# Side-chain swaps in a minibinder against the quinol monooxygenase YgiN

The surface that the binder covered on YgiN, a quinol monooxygenase from Jiangella, was mostly helical, with contributions from nearby loops and a strand. It mixed hydrophobic side chains with histidines and charged residues. The 92-residue binder faced it mainly with helices 3 and 4.

Target sequence: MSEPFIFVSNHRVKEGRLEELCRLCREYADFVEANEPRAMGFRLSIDDDGPRLSHIIVQPDAAAMDEHLKMAHERIGAALELVDTTSVEVYGQPGPLLAEALRHNADMGVPVAIASERLGGFARPVAA

Starting binder sequence: MKEETEKKIEELLEKLKNTDDIEEAKKIAKELVKVLKGAKFIPESLAEKVLEVVRHVRKKYANNPDNQELPSSLYQASMYALILLIIIKEKQ

Co-folded model of the target and the binder:
């Protein structure tokens, strides 16, 4: 059984772009729900004191995360134009595509943390 | 034609590398983002060149107190170039 893979990023919303971002995020989440059946969890949230956008993805494995990058790249790009990324955290061993994206983020000065050593945990399948 | 898009990207990269005016660099980086966002395909070597030039320019202005506009545009250009490179490698 594949080890759960968790991706977390945080973003500062650019001045004047919050309403547009919220609309794009709702569309993005709908797209992922409709088109990425392997994704185990997907959350986009704006903090109450705003504006900070938090993006959390739970995948069954690193390959599913790489497929997300391929399938959703247009929506990811559109959302990234409206924010400045302030941190990225990965729990698991990233696949080749995400690893390149993480290196790119680090090269641009974004704090990146990769916690690939698993001390324990589980992901429970949803019962039908 | 994809060849026209490639020539435009190469032109923008050369201008971006050679300018010493941060306000001009901001304008060039925004245009580079626009062109890369609209591209469906570019040669692998060109995508890698975008990543290299953007990294270099980010370092060139690293000690300049500025708003986040230039770093943000450089980040976006690199992200679109990375996406294009990923698509290219997937086809291989």
């Amino acid at each position: 059984m594949s080890e759960p893979f968790i991706f977390v990023s945080n973003h500062r919303v650019k001045e004047g772009r919050l309403e547009e971002l919220c609309r794009l995020c709702r569309e993005y989440a709908d797209f992922v729900e409709a088109n990425e059946p392997r994704a185990m969890g997907f959350r986009l949230s704006i903090d109450d004191d705003g504006p900070r956008l938090s993006h959390i993805i739970v995948q069954p494995d690193a390959a599913a995360m790489d497929e997300h990058l391929k399938m959703a790249h247009e929506r990811i790009g559109a959302a990234l134009e409206l924010v400045d990324t302030t941190s990225v955290e990965v729990y698991g061993q990233p696949g080749p595509l995400l690893a390149e994206a993480l290196r790119h983020n680090a090269d641009m000065g974004v704090p990146v943390a990769i916690a690939s050593e698993r001390l324990g945990g589980f992901a429970r399948p949803v019962a039908a | 034609m994809k060849e026209e898009t490639e020539k435009k990207i190469e032109e923008l990269l050369e201008k971006l590398k050679n300018t010493d005016d941060i306000e001009e660099a901001k304008k060039i980086a925004k245009e580079l983002v626009k062109v890369l966002k609209g591209a469906k395909f570019i040669p692998e070597s060109l995508a890698e060149k975008v990543l290299e030039v953007v990294r270099h320019v980010r370092k060139k202005y690293a000690n300049n107190p500025d708003n986040q506009e230039l770093p943000s545009s450089l980040y976006q250009a690199s992200m679109y170039a990375l996406i294009l490179l990923i698509i290219i490698k997937e086809k291989q």

All structures were computer models, and every effect on binding was predicted from them rather than measured. Each variant carried swaps in the binder and was compared with the current lead, the best design up to that point.

## 1. E48Y and Y75H

With E48Y in helix 3 and Y75H in helix 4, the modelled interface improved. E48 had made no steady contact, whereas Y48 grazed target E100, perhaps helped by the loss of a like charge. H75 kept the tyrosine's hydrogen bond to target N105 and its packing on M108, but leaned on V110 instead of N105. Neither swap could be credited alone, and both were carried forward.

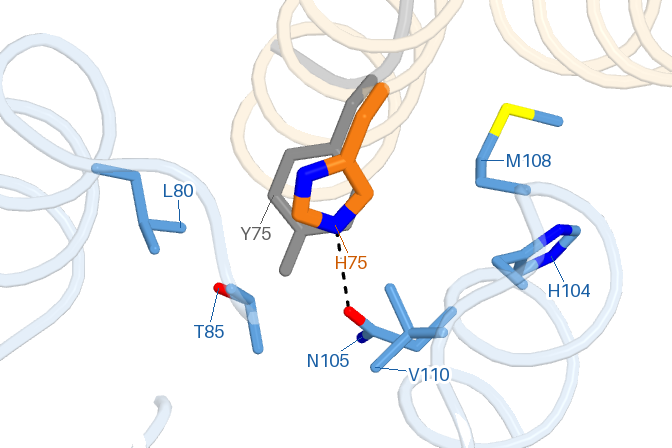
Y75H near target N105, M108 and V110, with the old side chain in gray, the new one in orange and target residues in blue. Each close-up shows one of several predicted models, with close polar atoms joined by dashes; the description keeps to bonds found in a majority of the models.

## 2. S78T

S78T, in helix 4, left the modelled interface about as good as before. Serine had rested against target M108, and threonine's extra methyl group extended the contact to H104. Elsewhere, binder I86 lost touch with target L97. The swap was not kept.

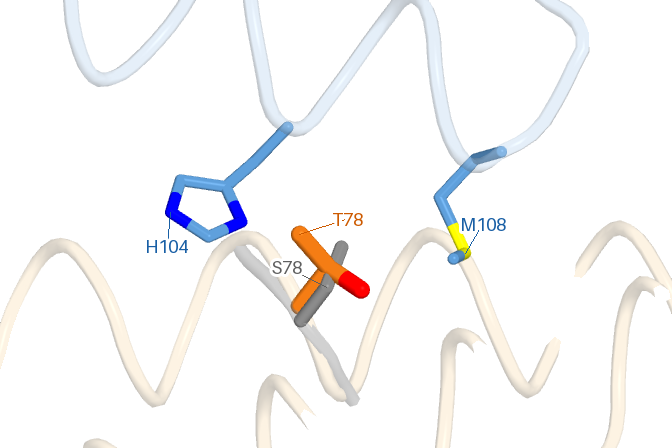
S78T beside target H104 and M108.

## 3. E90A and K91N

The modelled interface deteriorated when E90A and K91N were made at the end of helix 4. E90 had only brushed target K70 and H73, and K91 had no steady partner. The variant could not be placed reliably on the target, so its contacts offered no explanation.

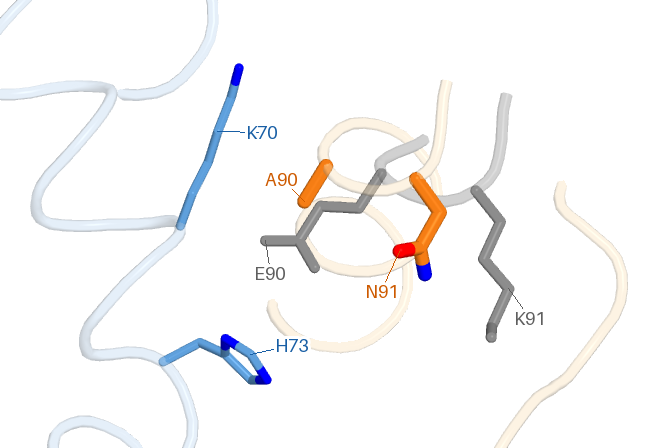
E90A and K91N, with target K70 and H73.

## 4. S78L

S78L improved the modelled interface. Where serine had reached only target M108, leucine lay against H104, N105 and M108, although binder H75 stopped packing on M108 and I86 left target L97. Leucine probably filled the space along this target helix more fully than serine or threonine. This variant became the current lead.

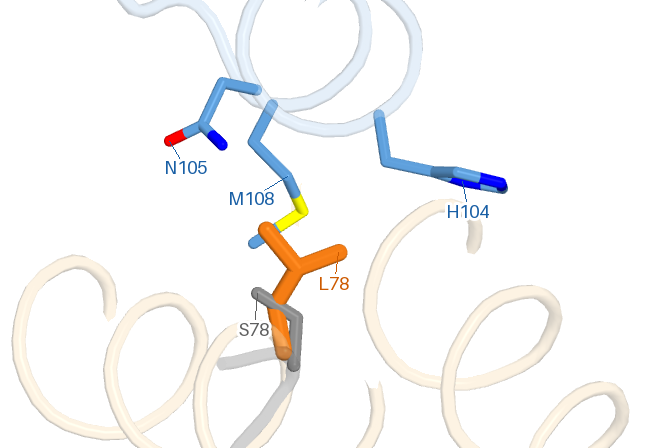
S78L with target H104, N105 and M108.

## 5. R55K and S72R

Pairing R55K in helix 3 with S72R in helix 4 made no appreciable difference to the modelled interface. K55 preserved the salt bridge to target D107, hydrogen-bonded to H104 and touched M108. R72 traded serine's hydrogen bonds to target K14 and D84 for packing on both and a salt bridge to D84. Nearby positive charges, target R103 for K55 and K14 for R72, may have offset these gains. Neither swap was kept.

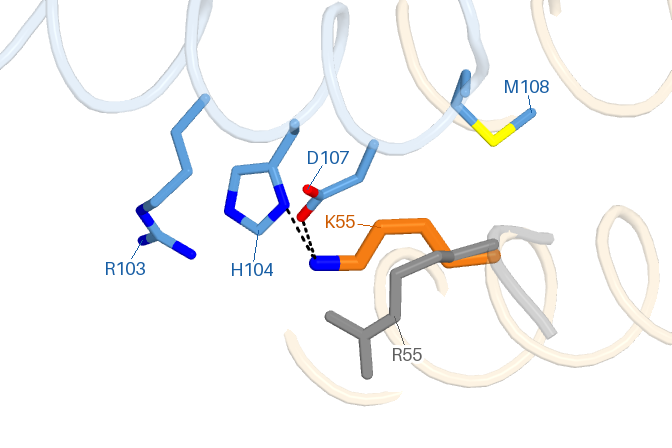
R55K among target R103, H104, D107 and M108.

## 6. R58Y

After R58Y in helix 3, the modelled interface deteriorated sharply. Arginine had lain against target M108 and hydrogen-bonded to its backbone, where the target helix ends. No dependable binding pose emerged, leaving the tyrosine's contacts unknown.

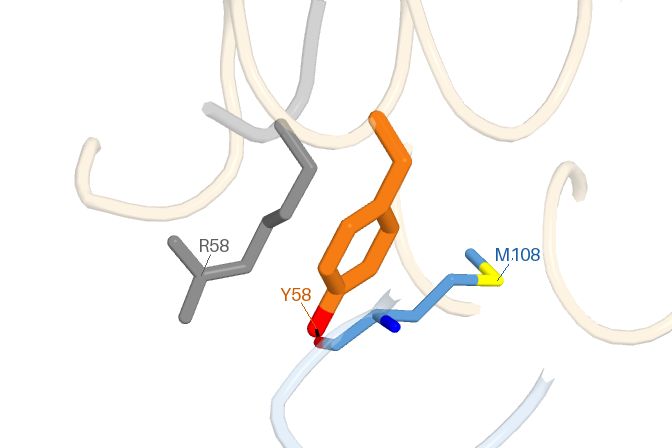
R58Y next to target M108.

## 7. G38A

The modelled interface was essentially unaffected by G38A in helix 2. Neither glycine nor alanine touched the target steadily. Binder Q76 gained packing on target E81 without evident benefit, and the current lead stood.

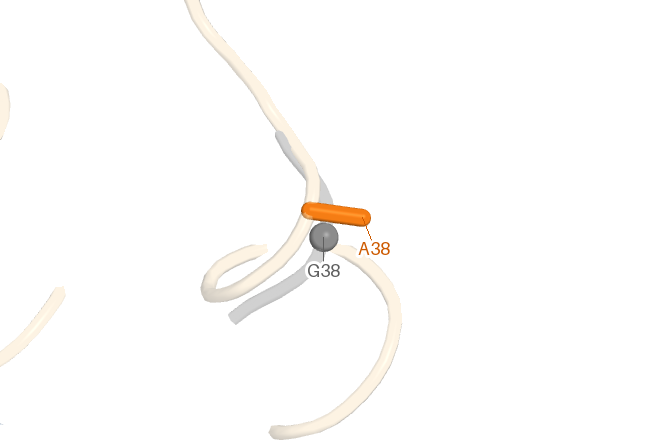
G38A, with no target residue close enough to be drawn.

## 8. E90A

E90A on its own caused a large deterioration of the modelled interface. In the current lead, E90 rested against target K70, while the alanine variant had no convincing pose. An acidic side chain plausibly suited the neighbouring lysine, although the pair formed no salt bridge in this lead.

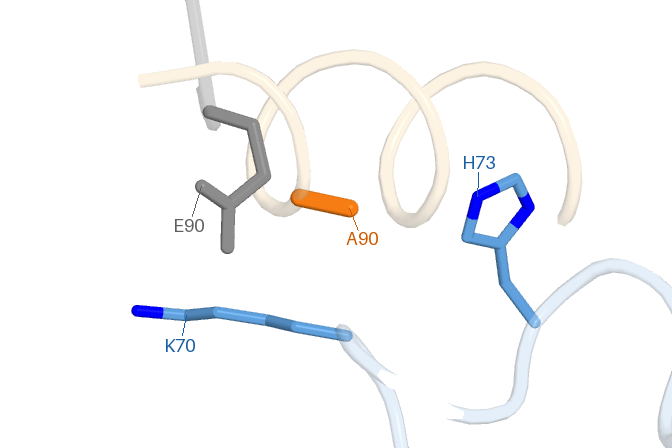
E90A near target K70 and H73.

## 9. K2N and R58Y

K2N in helix 1 was combined with R58Y, and the modelled interface deteriorated greatly. Position 2 had no steady target contact before or after. Y58 reproduced arginine's packing and backbone hydrogen bond at target M108, while binder L78 lost contact with target N105. These modest changes did not explain so large a decline.

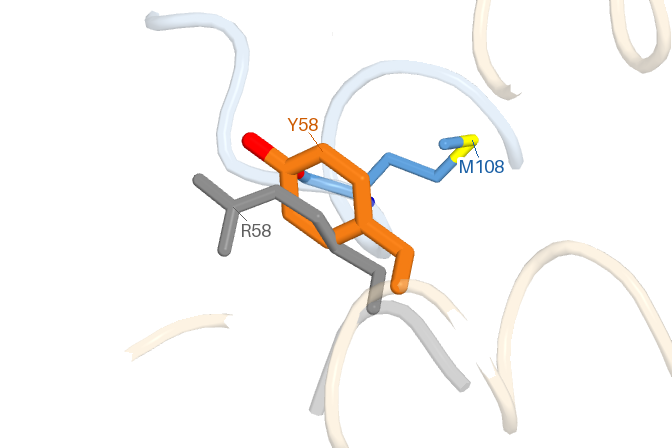
R58Y alongside target M108.

## 10. Y80F

Y80F, in helix 4, brought a steep deterioration of the modelled interface. Y80 had packed against target E81 and hydrogen-bonded to it. Phenylalanine lacks only the hydroxyl group, which suggested that this bond mattered, though the variant's pose was too uncertain to confirm it.

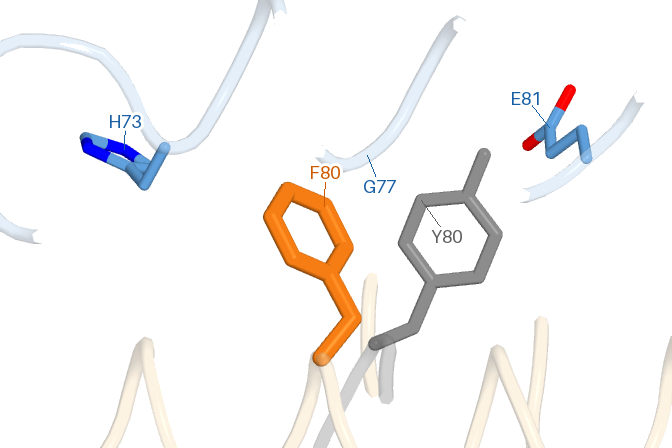
Y80F with target H73, G77 and E81.

## 11. L78F and K89E

Under L78F and K89E, both in helix 4, the modelled interface deteriorated severely, and no reliable pose remained. Phenylalanine may have been too bulky for leucine's place against target H104, N105 and M108. Equally, K89E replaced the salt-bridge partner of target E100 with a like charge. The two effects could not be separated.

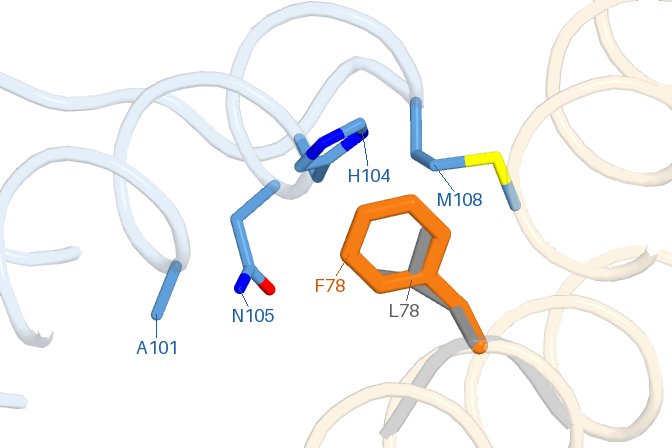
L78F laid onto the earlier design's pose, with target A101, H104, N105 and M108.

## 12. R58Y and E90A

Together, R58Y and E90A produced a marked deterioration of the modelled interface. They replaced the side chains that had met target M108 and K70, and the resulting pose was unresolved. Each swap had been similarly costly alone.

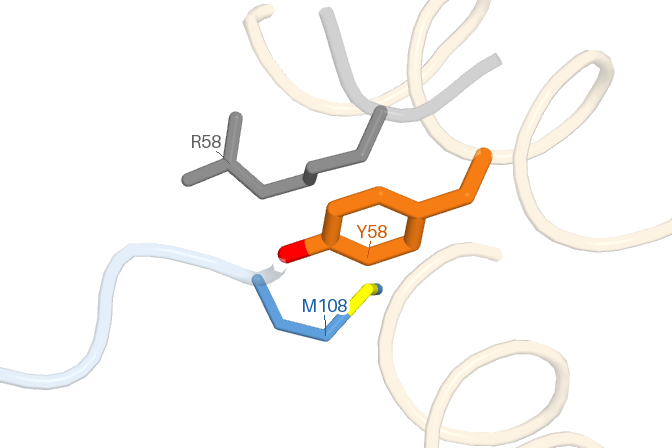
R58Y close to target M108.

## 13. V54L and L74K

The modelled interface deteriorated heavily with V54L in helix 3 and L74K in helix 4. V54 had packed against target M108, which L74 only skimmed. With no trustworthy pose, the cause stayed open: leucine may have crowded the methionine, or lysine may have brought charge into a hydrophobic spot.

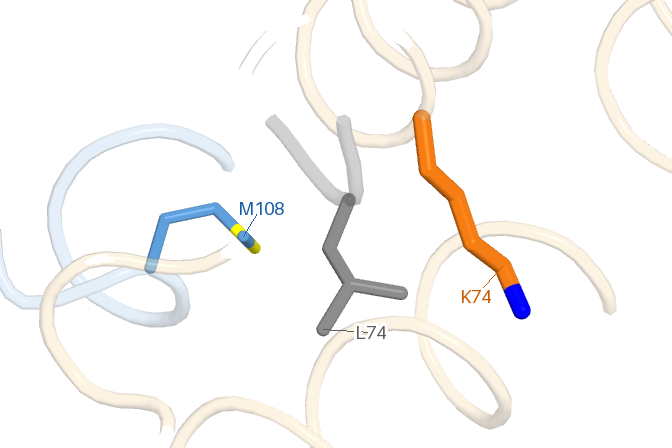
L74K near target M108.

## 14. L51Y and L74A

L51Y in helix 3 and L74A were introduced together, and the modelled interface deteriorated substantially. L51 had lain against target H104, while L74 made glancing contact with M108. The variant found no credible pose. A larger ring at 51 might have clashed, or a smaller residue at 74 might have loosened the binder's own packing.

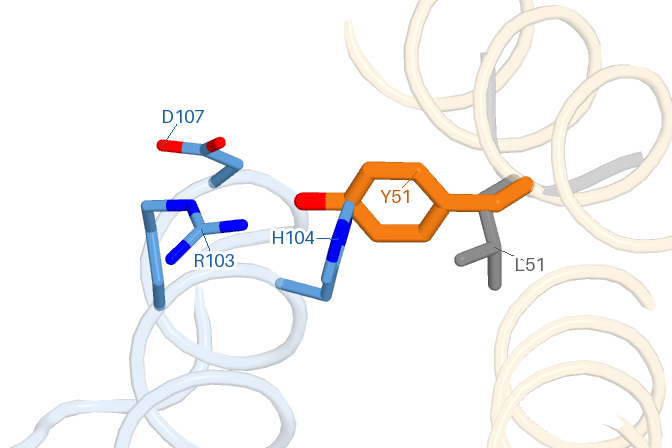
L51Y laid onto the earlier design's pose, with target R103, H104 and D107.

## 15. K37E and Q76R

A pronounced deterioration of the modelled interface followed K37E in helix 2 and Q76R in helix 4. K37 had formed a salt bridge with target E81, and Q76 had lightly touched K14, L80 and E81. Repulsion between E37 and target E81, or R76 and target K14, was plausible, but no firm pose was available to check either.

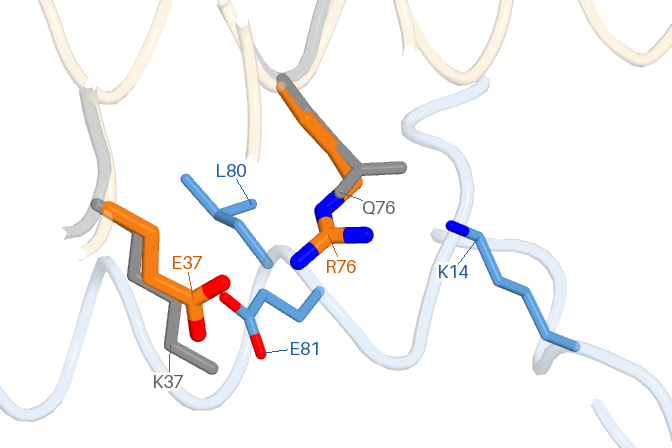
Q76R and K37E laid onto the earlier design's pose, with target K14, L80 and E81.

## 16. R58Y and K59Y

With R58Y and K59Y side by side in helix 3, the modelled interface improved greatly. Y58 kept arginine's contacts with target M108. K59 had scarcely reached target D107, but Y59 packed against it and hydrogen-bonded to its backbone. Binder R55 and H75 also settled against M108, and H75 moved its hydrogen bond from target N105 to the M108 backbone.

Since R58Y alone had been harmful, K59Y made the difference in this pair, possibly by securing the end of the target helix. It was never tried without R58Y. Both swaps were kept.

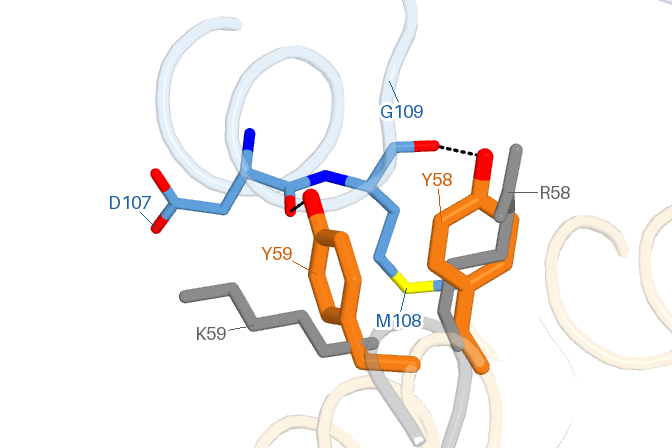
R58Y and K59Y with target D107, M108 and G109.

## The final design

Variant 16 was the best overall, carrying E48Y, R58Y, K59Y, Y75H and S78L. Its interface was modelled with confidence and was far better than that of the starting design.

Final binder sequence: MKEETEKKIEELLEKLKNTDDIEEAKKIAKELVKVLKGAKFIPESLAYKVLEVVRHVYYKYANNPDNQELPSSLHQALMYALILLIIIKEKQ

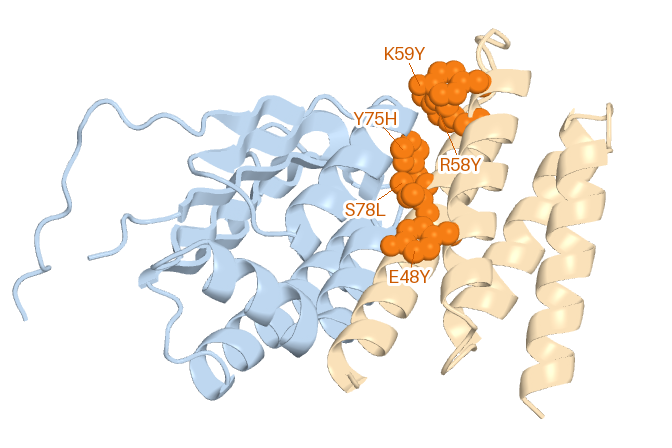
The final complex, with the target in pale blue, the binder in pale orange and side chains that differ from the start as orange spheres.

## What this target wants from a binder

The predictions favored close packing around target H104 and M108. Leucine suited binder position 78 better than serine or threonine, alongside L51, V54 and L82. At the end of that target helix, they favored side chains able both to pack and to hydrogen-bond to the backbone of D107 and M108, as binder Y58, Y59 and H75 did.

Along target L69 to L80, binder M79, I83, I86 and I87 supplied hydrophobic cover, although none was varied. The target's glutamates were met by positive charges and hydroxyl groups: binder K37 and Y80 at E81, and K89 and Y48 at E100.

The predictions argued against removing the Y80 hydroxyl, introducing Y58 without Y59, or trimming E90 to alanine, even though E90 made no steady contact in the final model. Charge reversals at binder positions 37 and 89, bulkier residues at 51 and 54, phenylalanine at 78 and replacements of L74 also appeared unfavorable, but these were tested only in pairs.